# A nanobody against a bacterial carrier domain

An exposed valine sat in the middle of this site on a bacterial carrier domain-containing protein, with other hydrophobic side chains to one side and charged residues around it. All structures and binding changes described here came from computation, not from lab experiments.

Target: MTEILLKIINEILDRNGKESLQTLDVQLSLRNDLGFDSLDLAVLTVKIEDQFGIDIFQNGIVDKVYEIINVVSRSE

Starting nanobody: QVQLVESGGGLVQPGGSLRLSCAASGFTSSIAIMAWFRQAPGKEREGVSWLRSRRGRTTYVDSVKDRFTISRHNANNTVYLQMNMLKPEDTAIYYCAALARVGYYSSGDYEFYWGQGTQVTVSS

Predicted structure:
């Protein structure tokens, strides 16, 4: 799961012209640490739904990586 | 080619209502998200509302929650934004956006497609 999430995040970072992460720190903020804006969050949501079948925004907008992991883990 | 055409903007008094429409055409793949963004003078463009195509789930930023409703017409690729209880701070150019896969022939990534925008002015 975290390897796939890391890949998705790195795909978005790459299209933003930013360096890929080597590891996924669960305390990272999508907005403040990774620089994701509303567009990036929309892309993230769609890529996660394609991969896991889960809408990470079903209970509101998330920001920390661990929030994504919690939503995906509970729905498995 | 791909087009998004907004309509329904205008001048309205505080407390009034407007309904924006966005007609999407030319897409060869299914649209994953239809969304409304807005940009007020001197501010960054911000997301307002999103509609997920797969399940029809809607998401709103807190500042418009319970006042704005995003919906779609099933017979065509038209998305609406019903804006009620309008406030002066809602004044902005409203942009329709669609998130869809690039090209029908590729395993390509998702890209945003944008309309030209429609002005909404809320003034007493």
């Amino acid at each position: 799961m975290t390897e796939i999430l890391l890949k998705i995040i790195n795909e978005i970072l790459d299209r933003n012209g930013k360096e890929s992460l080597q590891t996924l720190d669960v305390q990272l903020s999508l907005r403040n640490d990774l620089g994701f804006d509303s567009l990036d969050l929309a892309v993230l949501t769609v890529k996660i739904e394609d991969q896991f079948g889960i809408d990470i925004f079903q209970n509101g907008i998330v920001d920390k990586v661990y929030e994504i992991i919690n939503v995906v883990s509970r729905s498995e | 080619q791909v087009q998004l055409v907004e309509s329904g903007g205008g001048l309205v008094q505080p407390g009034g209502s407007l309904r924006l429409s966005c007609a999407a055409s030319g897409f060869t793949s299914s649209i994953a998200i239809m969304a409304w963004f807005r940009q007020a003078p001197g501010k960054e463009r911000e997301g307002v509302s999103w509609l997920r195509s797969r399940r029809g789930r809607t998401t709103y930023v807190d500042s418009v929650k319970d006042r704005f409703t995003i919906s779609r017409h099933n017979a065509n690729n038209t998305v609406y934004l019903q804006m009620n209880m309008l406030k002066p701070e809602d004044t902005a150019i409203y942009y329709c956006a669609a998130l869809a896969r690039v090209g029908y022939y590729s395993s390509g990534d998702y890209e945003f497609y944008w309309g030209q925008g429609t002005q909404v002015t809320v003034s007493s």

Numbering runs sequentially along each chain, not by an antibody scheme. Each candidate was made from the working design, the best so far, and compared with it. Replacements were always in the nanobody, and the residues they touched were the target's.

## CDR3 and the charged rim

The first candidate had isoleucine in place of Tyr110, which packed against the target's Val46 and Asp50 and hydrogen-bonded to Asp50 and, through the backbone, Arg15. The replacement was predicted to be harmless but was not kept. Isoleucine lay against Val43 and Val46, and this packing may have offset the lost hydrogen bonds.

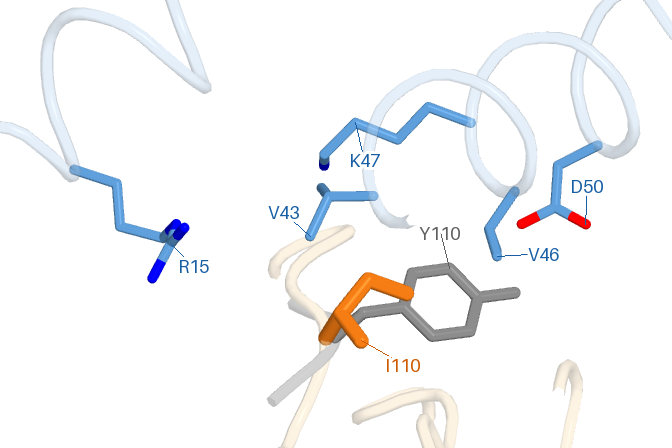
Isoleucine (orange) in place of Tyr110 (gray), with target residues in blue, including Val43, Val46 and Asp50. Only one of the repeated predictions is pictured each time, with dashes for its possible hydrogen bonds; only those that persist from model to model count as bonds in the text.

Next came lysine in place of Arg101, a salt-bridge partner of the target's Asp50. Predicted binding hardly moved, and arginine stayed. Lysine only grazed Asp50, suggesting that this bridge contributed little.

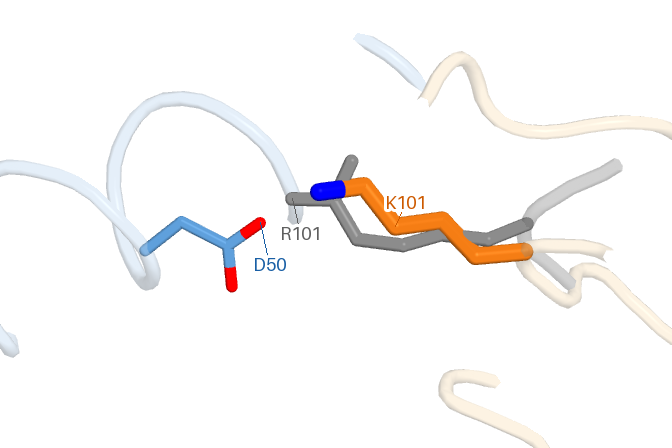
Lysine in place of Arg101, with target Asp50.

One candidate combined isoleucine in place of Arg54, which paired with the target's Glu49, and arginine in place of Phe112, which rested on Leu39 and Ala42. The pair was predicted to be harmless and was not adopted. Ile54 had no stable contact, while Arg112 still touched Leu39 and formed salt bridges with Asp37 and Asp40. Gains and losses may have cancelled.

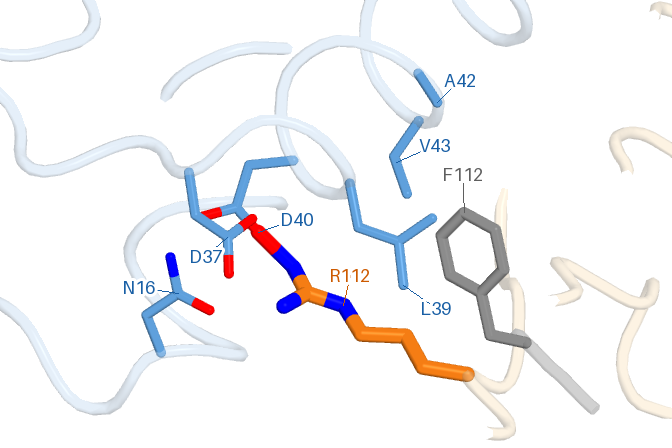
Arginine in place of Phe112, with target Asp37, Leu39, Asp40 and Ala42.

## CDR2 and the Asp50 edge

Tyrosine was tried in place of Arg52, which packed against the target's Thr45 and formed a salt bridge with Glu49. This better predicted binder became the working design. Tyrosine kept the Thr45 contact, and the nanobody's Trp50 settled against Ser38 and Ala42. The ring probably suited this helical surface better than a flexible, charged chain.

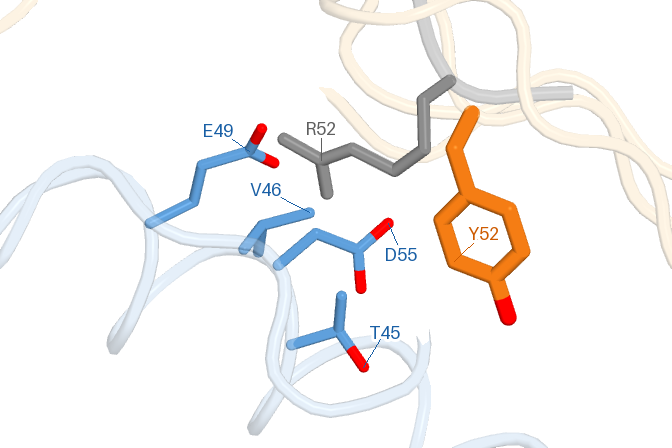
Tyrosine in place of Arg52, with target Thr45, Val46 and Glu49.

Serine in place of Arg57 altered a residue that paired with the target's Asp55 and leaned on its Phe57. The replacement was predicted to be harmful. Serine hydrogen-bonded to Asp55 but apparently lacked the charge and reach to do both of arginine's jobs.

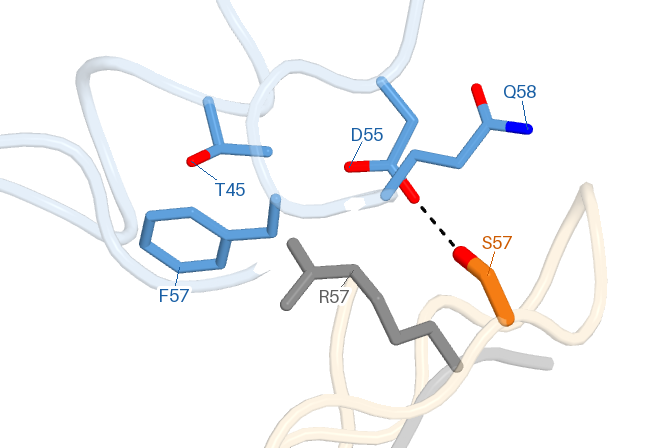
Serine in place of Arg57, with target Asp55 and Phe57.

The same serine was then combined with methionine in place of Tyr110, whose contacts now included the target's Lys47. This was a far poorer predicted binder. No reliable binding arrangement emerged, perhaps because two separate parts of the interface were disturbed at once.

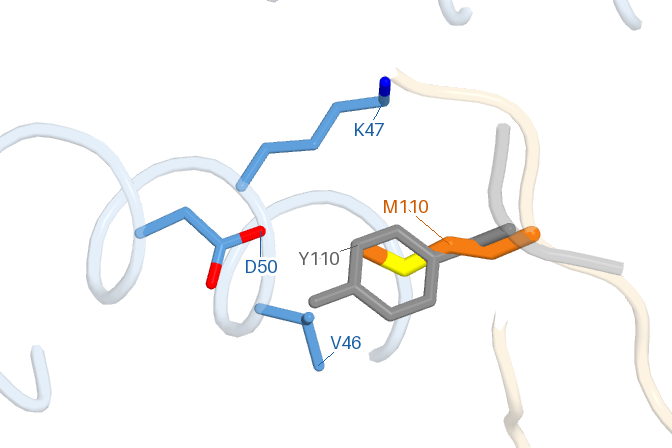
Methionine in place of Tyr110, with target Val46, Lys47 and Asp50.

Another candidate paired methionine in place of Tyr110 with serine in place of Tyr52, the residue against the target's Thr45. Together they were predicted to be harmful. Ser52 held no lasting contact, and Met110 packed on Val46 and Lys47 without tyrosine's hydrogen bonds. Either loss could have contributed.

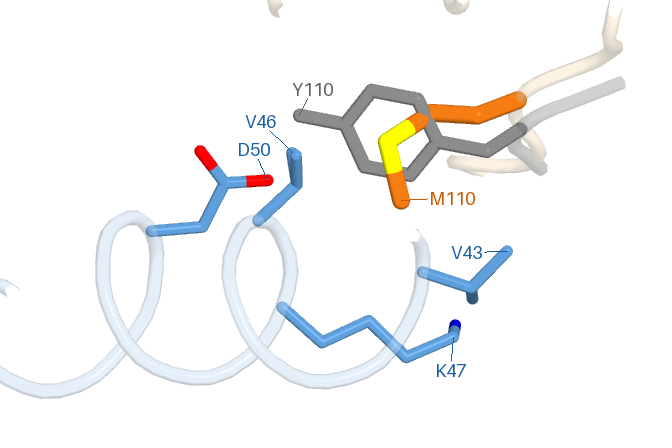
Methionine in place of Tyr110, with target Val43, Val46, Lys47 and Asp50.

## CDR3 and the hydrophobic patch

Glutamate in place of Tyr110 changed the ring lying across the target's Val46, Lys47 and Asp50. It was predicted to be very harmful, and the complex could not be modelled with confidence. A negative charge probably fitted badly beside Asp50 and the hydrophobic Val46.

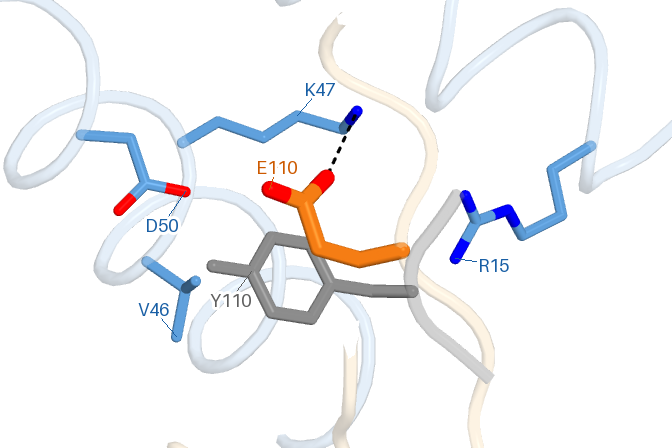
Glutamate in place of Tyr110, with target Arg15, Val46, Lys47 and Asp50.

Asparagine went in place of Ser106, which had no consistent contact with the target. The candidate was a comparable predicted binder and was set aside. Asparagine made no stable contact either, which likely explained the indifference.

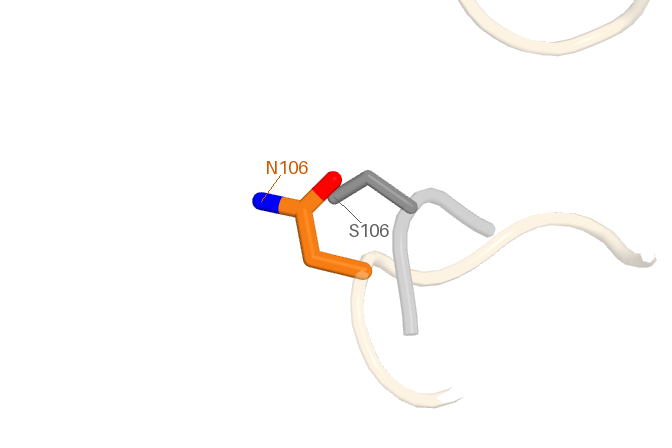
Asparagine in place of Ser106, with no target residue near enough to draw.

Methionine in place of Tyr110, the partner of the target's Arg15, Val46, Lys47 and Asp50, was then tested alone. It gave a poorer predicted binder, with methionine touching only Val46. Lost hydrogen bonds were unlikely to be the whole reason, since isoleucine had been tolerated in the starting design. Methionine also lacked isoleucine's packing on Val43.

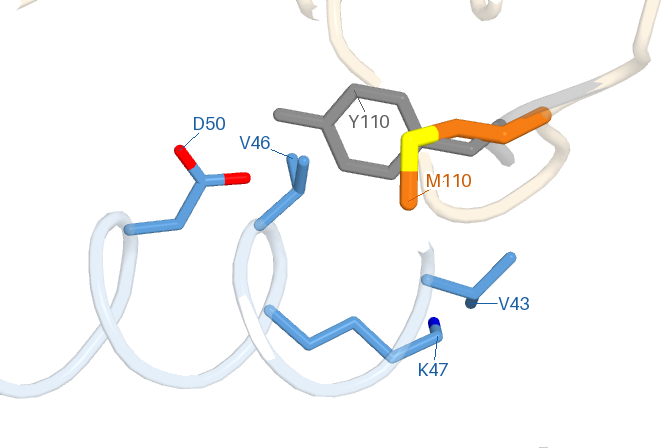
Methionine alone in place of Tyr110, with target Val43, Val46 and Asp50.

Valine was put in place of Leu99, which sat against the target's Val43 and Val46. The replacement was predicted to be harmful. Valine merely brushed Leu39 and seemed too short to reach leucine's partners.

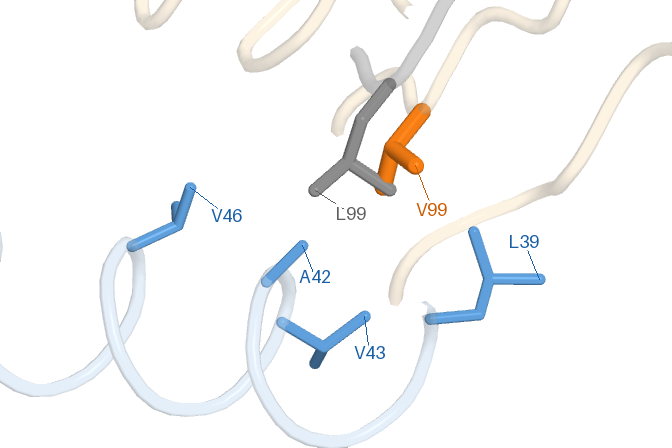
Valine in place of Leu99, with target Leu39, Ala42, Val43 and Val46.

Histidine in place of Ser107 changed another residue without a regular target contact. It was predicted to be harmless and was not retained. Histidine also stayed clear, so this stretch of loop probably contributed little directly.

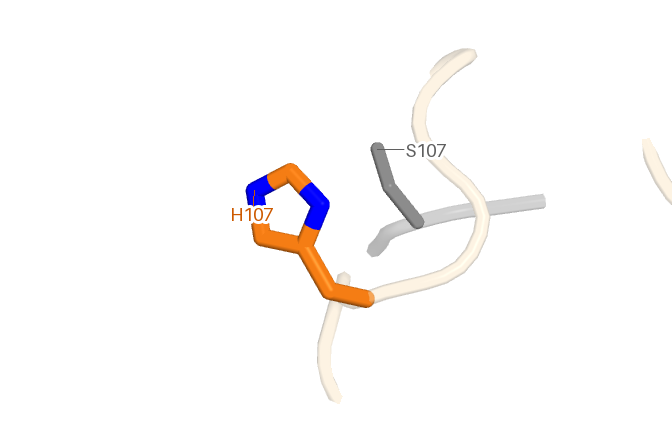
Histidine in place of Ser107, with no target residue near enough to draw.

Isoleucine in place of Leu99 revisited the contact with the target's Val43 and Val46. A poorer predicted binder resulted. Isoleucine only skimmed Leu39, Ala42 and Val43, and the nanobody's Tyr110 lost its hydrogen bond to Arg15. Isoleucine matches leucine in size, so branching near the backbone, shared with valine, was the likely problem.

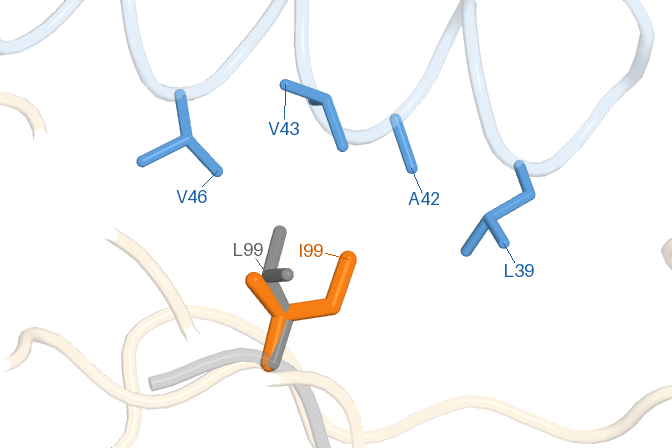
Isoleucine in place of Leu99, with target Leu39, Ala42, Val43 and Val46.

## The periphery and CDR1

The next candidate carried isoleucine in place of Thr58 and asparagine in place of Ser106, neither of which had steadily touched the target. The pair was predicted to be helpful, and both entered the working design. Neither new residue made a stable contact, although the nanobody's Leu99 regained packing on Ala42. Asparagine alone had been neutral, pointing to Ile58 or the combination, but the contacts offered no clear explanation.

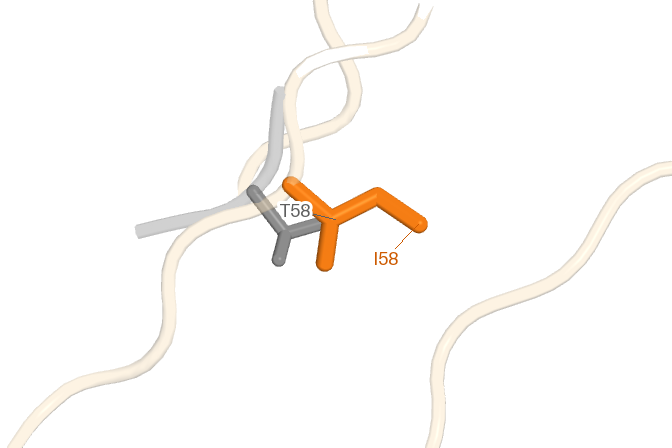
Isoleucine in place of Thr58, with no target residue near enough to draw.

Proline was tested in place of Ala32, which packed against the target's Val46. It made a better predicted binder and was carried forward. The contact was unchanged, so proline may have stiffened CDR1 in a suitable shape.

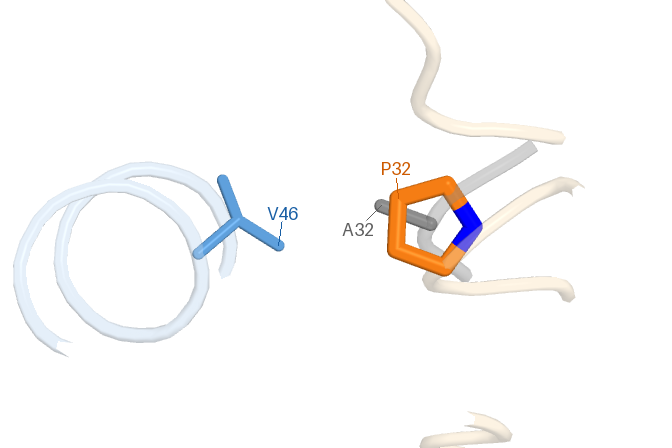
Proline in place of Ala32, with target Val46.

## CDR2 and the target's Asp55 loop

Serine in place of Arg55 altered a residue that formed a salt bridge with the target's Glu49 and a hydrogen bond with its Gly53 backbone. The replacement was predicted to be helpful and joined the working design. Serine packed against and hydrogen-bonded to Asp55, and made a backbone hydrogen bond with Gln58. Its small size probably let the two loops fit closely.

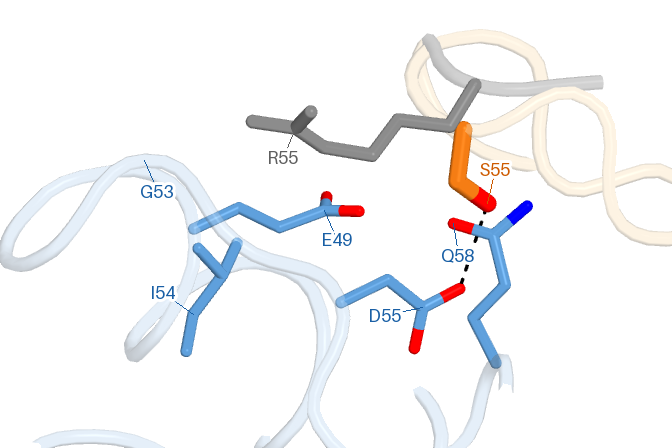
Serine in place of Arg55, with target Glu49, Gly53, Asp55 and Gln58.

Threonine followed in place of Ser55, the residue bonded to the target's Asp55 and Gln58. This candidate was a poorer predicted binder. Threonine held Asp55 but lost the Gln58 bond, possibly because its extra methyl group crowded the loop.

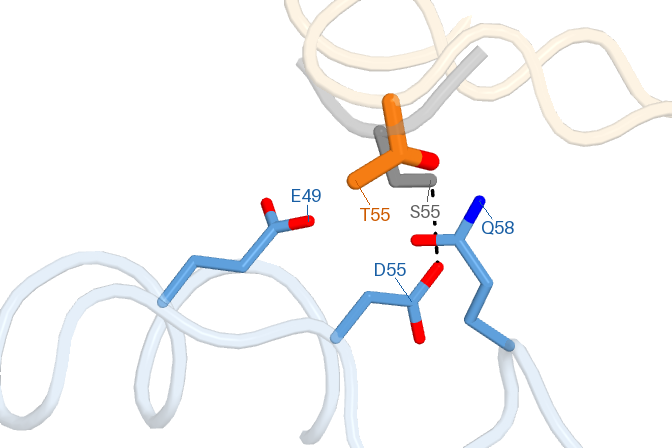
Threonine in place of Ser55, with target Asp55 and Gln58.

Lysine was tried in place of Arg57, the partner of the target's Asp55 and Phe57. The replacement was predicted to be severely harmful. Lysine made only a hydrogen bond to the Phe57 backbone, and the nanobody's Ser55 lost its hold on Asp55 and Gln58. Positive charge seemed insufficient without arginine's flat guanidinium group, which can both pair with a carboxylate and pack against a ring.

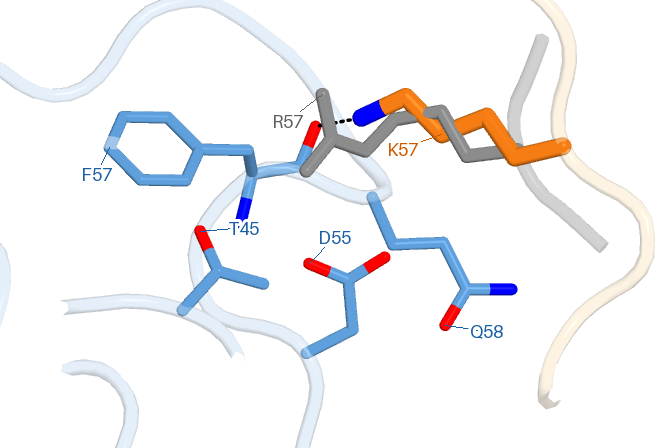
Lysine in place of Arg57, with target Asp55, Phe57 and Gln58.

## The Leu39 end of the site

Isoleucine in place of Phe112 changed a ring resting on the target's Leu39 and Val43. It was predicted to be harmful. Isoleucine reached only Leu39, which the nanobody's Trp114 no longer touched. It probably covered too little surface and lacked the salt bridges arginine had made here.

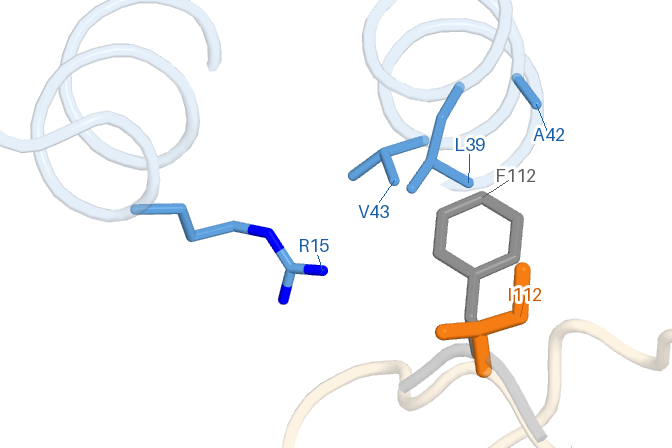
Isoleucine in place of Phe112, with target Leu39, Ala42 and Val43.

## What the predictions favored

The best design carried Pro32, Tyr52, Ser55, Ile58 and Asn106. It was a far better predicted binder than the starting nanobody, with a confidently modelled interface.

Final nanobody: QVQLVESGGGLVQPGGSLRLSCAASGFTSSIPIMAWFRQAPGKEREGVSWLYSRSGRITYVDSVKDRFTISRHNANNTVYLQMNMLKPEDTAIYYCAALARVGYYNSGDYEFYWGQGTQVTVSS

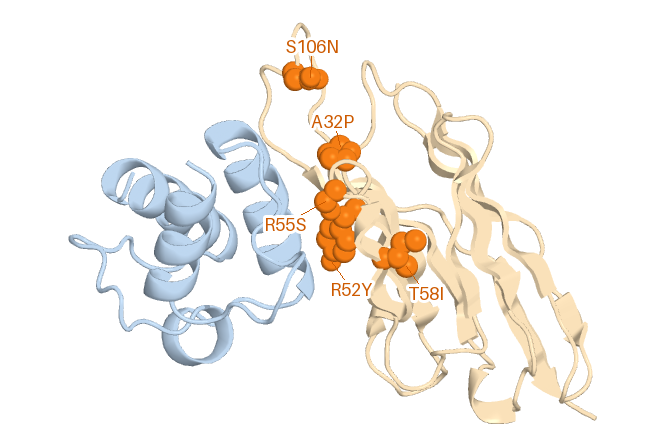
The final complex, with the target pale blue, the nanobody pale orange and side chains differing from the start as orange spheres.

The predictions favored close hydrophobic cover for the target's Leu39, Ala42, Val43 and Val46. The nanobody supplied it through Pro32, Leu99 and Phe112, alongside the unvaried Ile33, Phe37, Trp50 and Trp114. Tyr52 suited the target's Thr45, and Tyr110 joined packing on Val46 with hydrogen bonds at the rim. The target's loop around Asp55, Phe57 and Gln58 was best met by a small serine at nanobody position 55 and arginine at 57, whereas the salt bridges from Arg54 and Arg101 appeared more dispensable.

On the nanobody, the predictions argued against valine or isoleucine at 99, methionine and especially glutamate at 110, isoleucine at 112, threonine at 55, and serine or even lysine at 57.